# Reading a nanobody interface, side chain by side chain

Our target is a putative six-bladed beta-propeller-like protein from Sordariomycetidae.

Here is its sequence: MAIPANSALQIGINGIKVFHGYLYWANSFEATIYRLKLDAKGYAAKGAKVEPVAVVDAAFIDDFTIDSTGVIWAATNLDNRVLAIKPFGENVVVEGSLTELTVAGDTAAAFGRLKADKKVLYVSTSGAEGAPVNGTITEGGKVVAIDTSGFKL

And here is the starting nanobody, numbered sequentially along its chain: QVQLQESGGGLVQAGGSLRLSCAASGSFDSLIVMGWYRQAPGKEREFVATIKSSGSTIYADSVKGRFTISRDNAKNTVYLQMNSLKPEDTAVYYCAVSVRDPDYPYYQRSYWGQGTQVTVSS

The two are predicted to dock like this:
């Protein structure tokens, strides 16, 4: 992990992923996910431009994962929510809110790798240490499992 | 349903200015993000600028310092003030918005306008 879960230090870029010939990353405080076209050797393709694929209504994006259909599943850390995001499209709150501890201080998300849990999104949390629920309420960090098998975006 | 009405495009000489407007109407809880994209003939769509309901803005590097995005929340309208226009700014400019769905408030839905032509002559 590049950033400790309890750190007050914030960096500008999080969640670097490669998917279908593009590099994706988050600018955390802009709550914006960007992409850049790559060439066959993994360098920026000629003429490629950095473009935002999602600008979301959140204070922060920490880490994210991209499923096989290209949907982005993002941990919002300071917003205590997990989002499902269609690049250039809609997004939806999958779990959590500013007033709930369910995924409070979520920092990262990843899908299971086994047949039984490949539709289960595992989310790590800090318990809202950086932005306490209702200004005061925190908890210890945890891992939350979210069943996405019935989810459509 | 959300409807977008773009206006303000036209023909202008290099160095000139234009102001684009896009008014949103229809069924939504709130306008979350409003912005502008553009597409020149034979080229891919290109990001120009966005503005969040908080007032926070993002600009493409090619337009920083020349273009200013703003919004009037009372009119549900986003504006793009384009100064120091160059021939390479010639494109169809599309308004794009995302809204909170009035019936499903956890959803942020996206809508696109039909576009307005901007032509910058040298």
């Amino acid at each position: 992990m590049a950033i400790p879960a309890n750190s007050a230090l914030q960096i500008g870029i999080n969640g670097i992923k490669v998917f279908h010939g593009y590099l994706y990353w988050a600018n955390s405080f802009e709550a914006t996910i960007y992409r850049l076209k790559l060439d066959a050797k993994g360098y920026a393709a000629k003429g490629a431009k950095v473009e935002p694929v999602a600008v979301v209504d959140a204070a922060f994006i920490d880490d994210f994962t991209i499923d096989s259909t290209g949907v982005i599943w993002a941990a919002t850390n300071l917003d205590n929510r997990v989002l499902a995001i269609k690049p250039f499209g809609e997004n939806v709150v999958v779990e959590g809110s500013l007033t709930e501890l369910t995924v409070a201080g979520d920092t990262a998300a990843a899908f299971g790798r086994l047949k039984a849990d490949k539709k289960v999104l595992y989310v790590s949390t800090s318990g809202a240490e950086g932005a306490p629920v209702n200004g005061t309420i925190t908890e210890g960090g945890k891992v939350v499992a979210i069943d996405t098998s019935g989810f459509k975006l | 349903q959300v409807q977008l009405q773009e206006s303000g495009g036209g023909l202008v000489q290099a160095g000139g200015s234009l102001r684009l407007s896009c008014a949103a109407s229809g069924s939504f809880d709130s306008l979350i993000v409003m912005g502008w994209y553009r597409q020149a003939p034979g080229k891919e769509r290109e990001f120009v600028a966005t503005i969040k309901s908080s007032g926070s803005t993002i600009y493409a590097d090619s337009v920083k310092g020349r273009f200013t995005i703003s919004r009037d929340n009372a009119k549900n309208t986003v504006y793009l003030q384009m100064n120091s226009l160059k021939p390479e700014d010639t494109a169809v400019y599309y308004c794009a918005v995302s809204v909170r769905d009035p019936d499903y408030p956890y959803y942020q839905r996206s809508y696109w306008g039909q576009g307005t032509q901007v032509t910058v002559s040298s």

Every structure and effect on binding here is a prediction model's guess, presumably a reasonable one, and none has been measured.

## CDR3 and the neighbouring loops

We begin in the binder's CDR3, with p.Tyr107Asn and p.Arg109Ser. This variant ranks worse than the starting sequence. Look at what it gives up. Tyr107 rests against target Val92, while Arg109 lies along target Glu90 and forms a salt bridge with it. Small, neutral, polar side chains offer neither the ring surface nor the charge, which may be why the variant cannot be placed confidently on the target. The starting design remains the parent sequence.

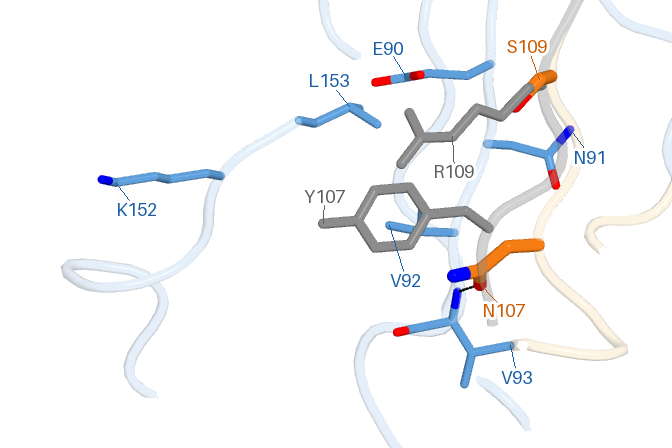
The replacements p.Tyr107Asn and p.Arg109Ser near target Glu90, Asn91 and Val92, with old side chains gray, new ones orange and target residues blue. Only one of the repeated predictions is pictured each time, with dashes for its possible hydrogen bonds; the text counts only contacts that most of the models share.

Now take p.Val33Met in CDR1 with p.Ile58Tyr in CDR2. Predicted affinity decreases sharply. In the parent sequence, Val33 sits against target Val55, and Ile58 only grazes target Glu30, Thr32 and Tyr34. Both replacements add bulk, so crowding is plausible, but without a reliable bound structure we cannot locate a clash. Neither is kept.

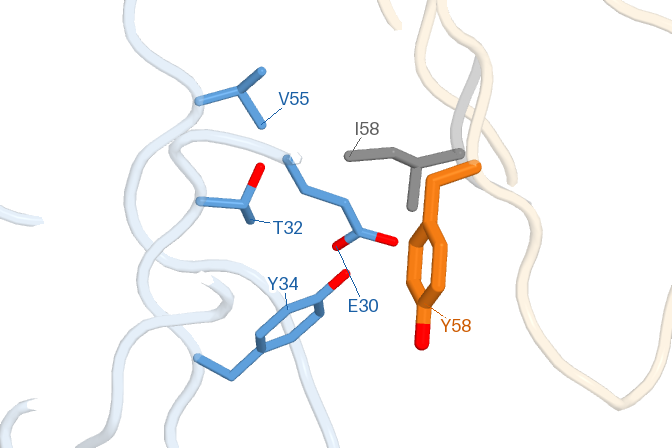
The p.Ile58Tyr replacement, laid onto the parent's pose beside target Glu30, Thr32 and Tyr34.

Back in CDR3, we have p.Tyr106Ile and p.Gln108Tyr. The pair comes out far behind in the prediction and is dropped. Binder Tyr106 touches target Val93, and their backbones share a hydrogen bond. Binder Gln108 lies against target Asn91, hydrogen bonds to it through both main chain and side chain, and also bonds to the backbone of target Val55. The variant has no dependable binding geometry. A large ring would probably struggle to reproduce the bonds of a slender amide, although we cannot separate the replacements here.

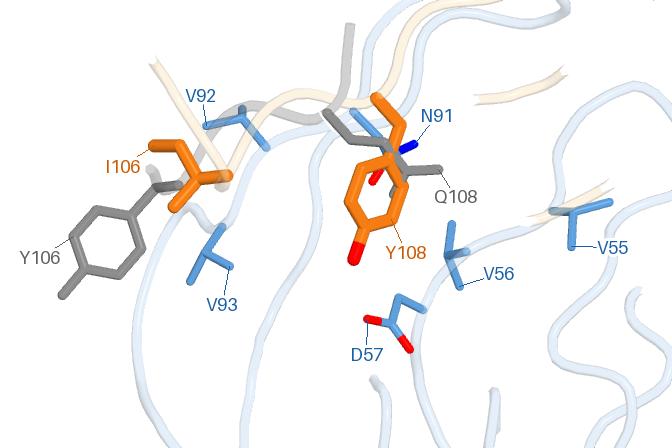
The replacements p.Tyr106Ile and p.Gln108Tyr, with target Val55, Asp57, Asn91 and Val93.

What about p.Tyr106Ile with p.Ser110Tyr? Predicted affinity increases, and this becomes the parent sequence. Ile106 keeps the backbone bond and contact with target Val93, and now meets target Val92 too, a natural fit between branched hydrocarbons. At binder position 110, serine touched target Gly89 and bonded to its backbone. Tyrosine gives up that bond but covers both Gly89 and the neighbouring Phe88. Broader nonpolar contact probably explains the gain, with the credit going to the pair. And since Ile106 is acceptable here, Tyr108 looks the likelier culprit in the previous variant.

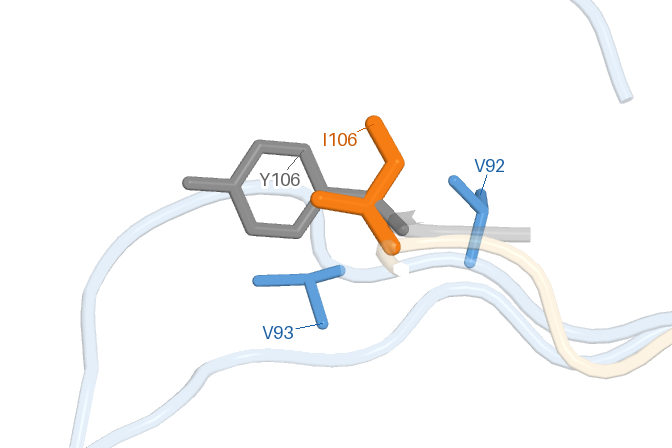
The p.Tyr106Ile replacement beside target Val92 and Val93.

## Around target Glu90, Asn91 and Val92

Next come p.Tyr107Leu and p.Gln108Asn. Together they are predicted to be strongly deleterious. In our new parent sequence, Tyr107 still leans on target Val92, and Gln108 holds target Asn91 while reaching the backbones of target Val55 and Asp57. Leucine stays hydrophobic and asparagine keeps the amide, yet no convincing complex emerges. Perhaps the ring's shape matters, or an amide one carbon shorter cannot span the gap. We keep the parent sequence.

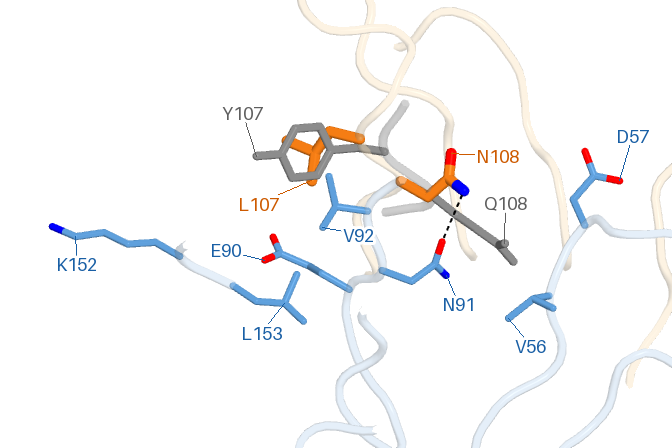
The replacements p.Tyr107Leu and p.Gln108Asn, with target Asp57, Asn91 and Val92.

Consider p.Val33Arg with p.Arg109Lys. This variant ranks far worse and is set aside. Lysine could in principle preserve the salt bridge from Arg109 to target Glu90, though with less reach. Arginine at binder position 33 puts a long, charged chain where valine met target Val55. That seems the harsher change, but the variant's placement is too uncertain to check.

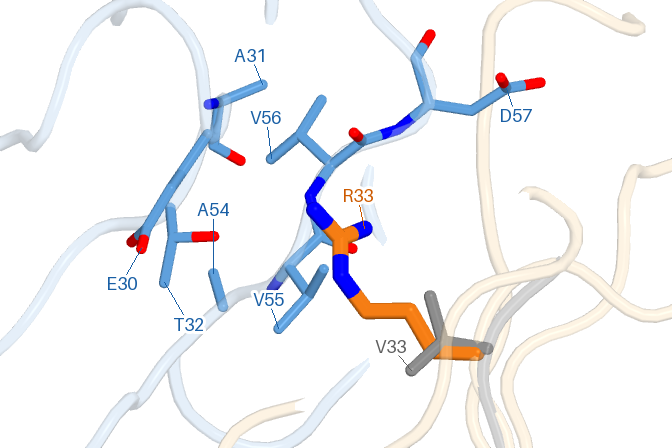
The p.Val33Arg replacement, superimposed on the parent's pose near target Glu30, Thr32, Val55 and Asp57.

With p.Ile58Ala and p.Arg109Ser, predicted affinity decreases steeply, so the parent sequence stands. Alanine trims a side chain at the margin of target Glu30, Thr32 and Tyr34, and serine removes the positive partner of target Glu90. We get no trustworthy pose. Both variants carrying Ser109 have now lost ground, which suggests that the salt bridge matters, though each had another replacement alongside.

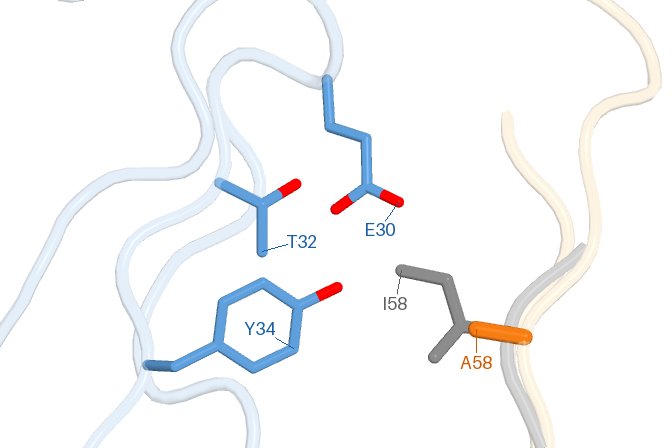
The p.Ile58Ala replacement, laid onto the parent's pose with target Glu30, Thr32 and Tyr34.

Now p.Tyr107Asp and p.Tyr110Thr. They come out far behind in the prediction, and neither goes forward. The binder loses the ring against target Val92 and the ring over target Phe88 and Gly89, and its position becomes uncertain. Lost nonpolar surface is a reasonable explanation, and aspartate would also be costly to bury against a valine.

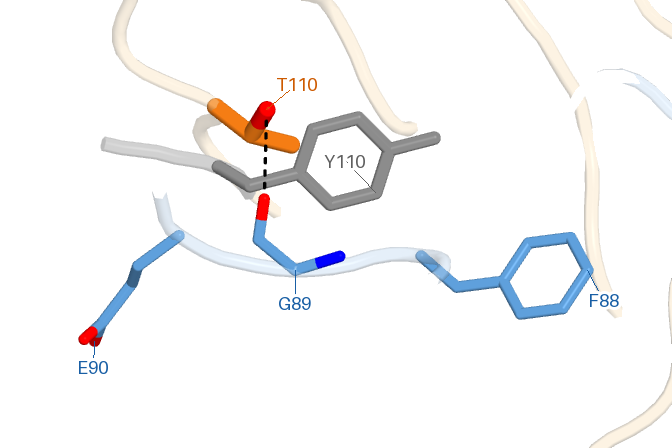
The p.Tyr110Thr replacement beside target Phe88, Gly89 and Glu90.

## CDR1, CDR2 and the strand carrying target Val55

Let's turn to p.Ile32Thr and p.Ile58Gly. The combination is predicted to be highly deleterious and is discarded. Binder Ile32 rests on target Asp57, and threonine offers a smaller, more polar surface there. Glycine removes the side chain that skimmed target Glu30, Thr32 and Tyr34, and may loosen the CDR2 backbone. Either could be responsible, and there is no reliable complex to inspect.

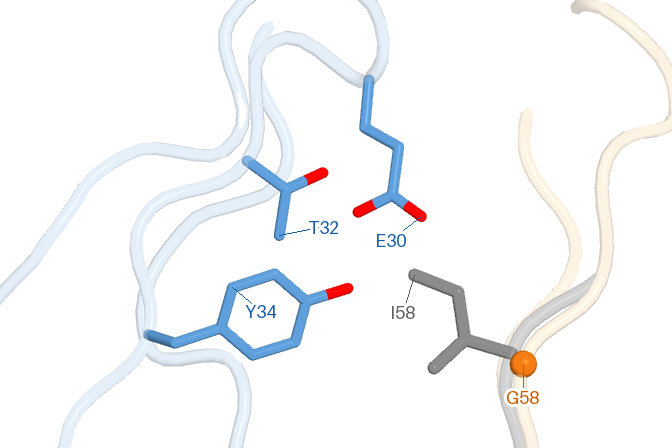
The p.Ile58Gly replacement, superimposed on the parent's pose near target Glu30, Thr32 and Tyr34.

How about p.Val33Ala with p.Tyr104Asn in CDR3? This variant ranks better and takes over as the parent sequence. Alanine touches target Val55, just as valine did. At binder position 104, neither tyrosine nor asparagine makes a consistent contact with the target. So the contacts don't explain the gain, and we cannot assign it to either replacement. Still, alongside the methionine and arginine variants, it fits the idea that position 33 suits a small side chain.

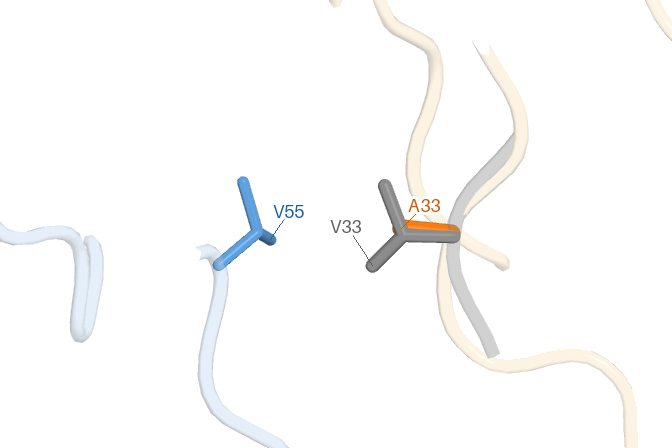
The p.Val33Ala replacement beside target Val55.

From there we go to p.Lys52Tyr in CDR2 and p.Ile106Trp. Predicted affinity decreases greatly, and both are left behind. Binder Lys52 lays its chain against target Val55 and hydrogen bonds to the backbone of target Glu30. Binder Ile106 fits against target Val92 and Val93. With aromatic rings at both positions, the prediction finds no clear way to dock. Remember that position 106 accommodated tyrosine at the start, so a ring alone is unlikely to be the problem there. Tryptophan may be too large, or the lysine may be hard to replace.

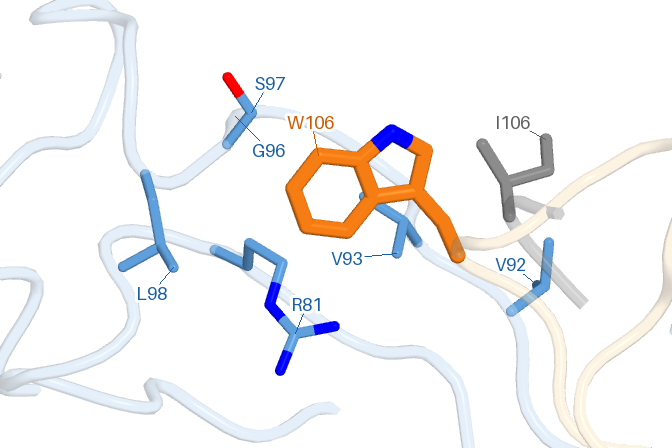
The p.Ile106Trp replacement, laid onto the parent's pose near target Arg81, Val92, Val93 and Leu98.

## The CDR2 edge and the stretch from target Phe88 to Val93

Take p.Ile58Leu with p.Tyr110Asp. The pair ranks far worse, leaving the parent sequence in place. Leucine is a modest change to a residue that only brushes the target. Aspartate, however, swaps the ring on target Phe88 and Gly89 for a negative charge, possibly close to target Glu90. Chemistry points to the aspartate, though we have no credible pose to support that inference.

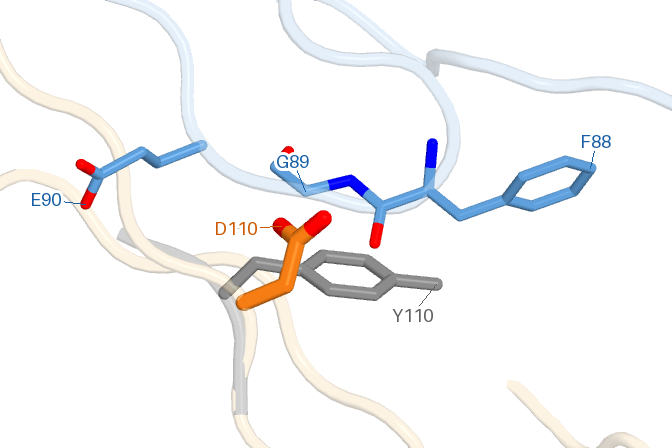
The p.Tyr110Asp replacement, superimposed on the parent's pose with target Phe88, Gly89 and Glu90.

Now p.Ile58Met and p.Ile106Thr. This variant is predicted to be roughly neutral, and the parent sequence stays. Where Ile58 made only glancing contact, flexible methionine settles against target Tyr34 and Pro52. Thr106 retains the backbone bond and contact with target Val93 but lets go of target Val92. A gain at one site may offset a loss at the other, or both may simply matter little.

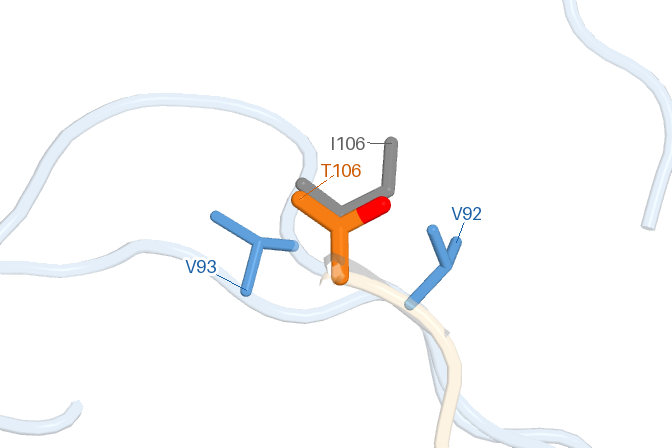
The p.Ile106Thr replacement beside target Val92 and Val93.

Within CDR3, we have p.Ser98Tyr and p.Tyr110Arg. They come out behind in the prediction and are not retained. Ser98 scarcely reached target Val55, whereas tyrosine sits against it. Meanwhile, Arg110 stays on target Gly89 but lacks the contact that Tyr110 made with target Phe88. One reading is that the aromatic pairing is worth more than the added contact at Val55, although Tyr98 could carry a cost of its own.

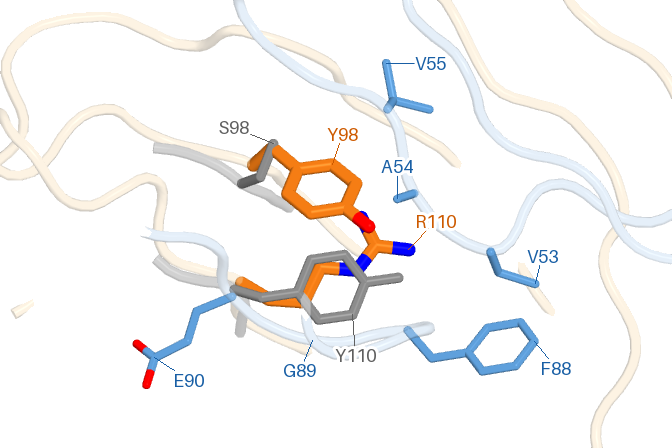
The replacements p.Ser98Tyr and p.Tyr110Arg, with target Val55, Phe88 and Gly89.

And p.Ile58His with p.Arg109Asp? Predicted affinity decreases by a wide margin, and we keep the parent sequence. Arg109 paired with target Glu90, so aspartate would presumably turn attraction into repulsion. Histidine also brings a polar ring to the fringe near target Glu30, Thr32 and Tyr34. The bound arrangement is too uncertain to divide the blame.

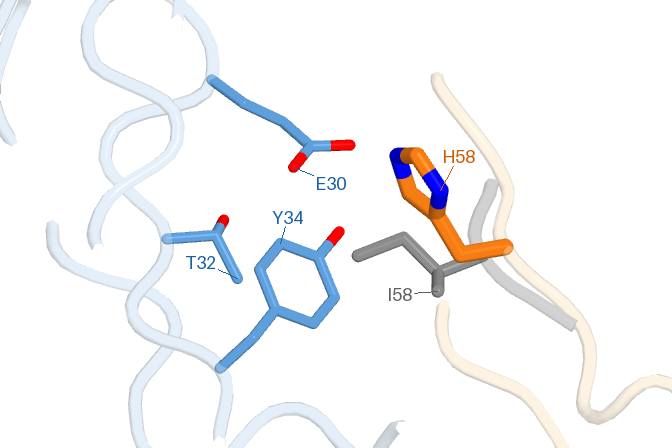
The p.Ile58His replacement, laid onto the parent's pose beside target Glu30, Thr32 and Tyr34.

## The interface as a whole

The best design overall carries p.Val33Ala, p.Tyr104Asn, p.Tyr106Ile and p.Ser110Tyr. It ranks far better than the start, and its interface is predicted with confidence.

Here is its sequence: QVQLQESGGGLVQAGGSLRLSCAASGSFDSLIAMGWYRQAPGKEREFVATIKSSGSTIYADSVKGRFTISRDNAKNTVYLQMNSLKPEDTAVYYCAVSVRDPDNPIYQRYYWGQGTQVTVSS

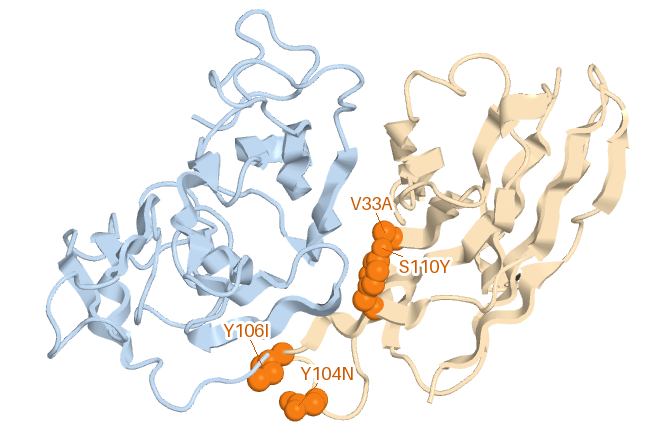
The whole final complex, with the target pale blue, the binder pale orange and side chains that differ from the start as orange spheres.

So what does this target want? Replacements always came in pairs, so preferences at single positions are inferences. The predictions favor a CDR3 that follows the target from Phe88 to Val93. That means isoleucine at 106 against the valines, with its backbone bonded to Val93, and tyrosine at 107 on Val92. It means glutamine at 108, linking target Asn91 to the Val55 and Asp57 backbones, arginine at 109 opposite Glu90, and an aromatic ring at 110 over Phe88 and Gly89.

Around that stretch, the favored binder has a small nonpolar residue at 33 on target Val55, Ile32 on target Asp57, and Lys52 reaching the backbone of target Glu30. Its framework residues Tyr37, Phe47 and Glu46 meet target Phe88, Pro52 and Lys49 respectively, and its Arg100 pairs with target Asp57 despite the like charge of target Arg81 nearby. Those framework positions and Arg100 were never varied, so their importance is untested.

The predictions argue against long side chains at binder position 33, disturbing Gln108, removing the positive charge at 109, and trading the rings at 107 or 110 for polar or charged groups. Treat position 58 cautiously too: its contact is light, yet of the variants that changed it, only the one with methionine held level in the prediction.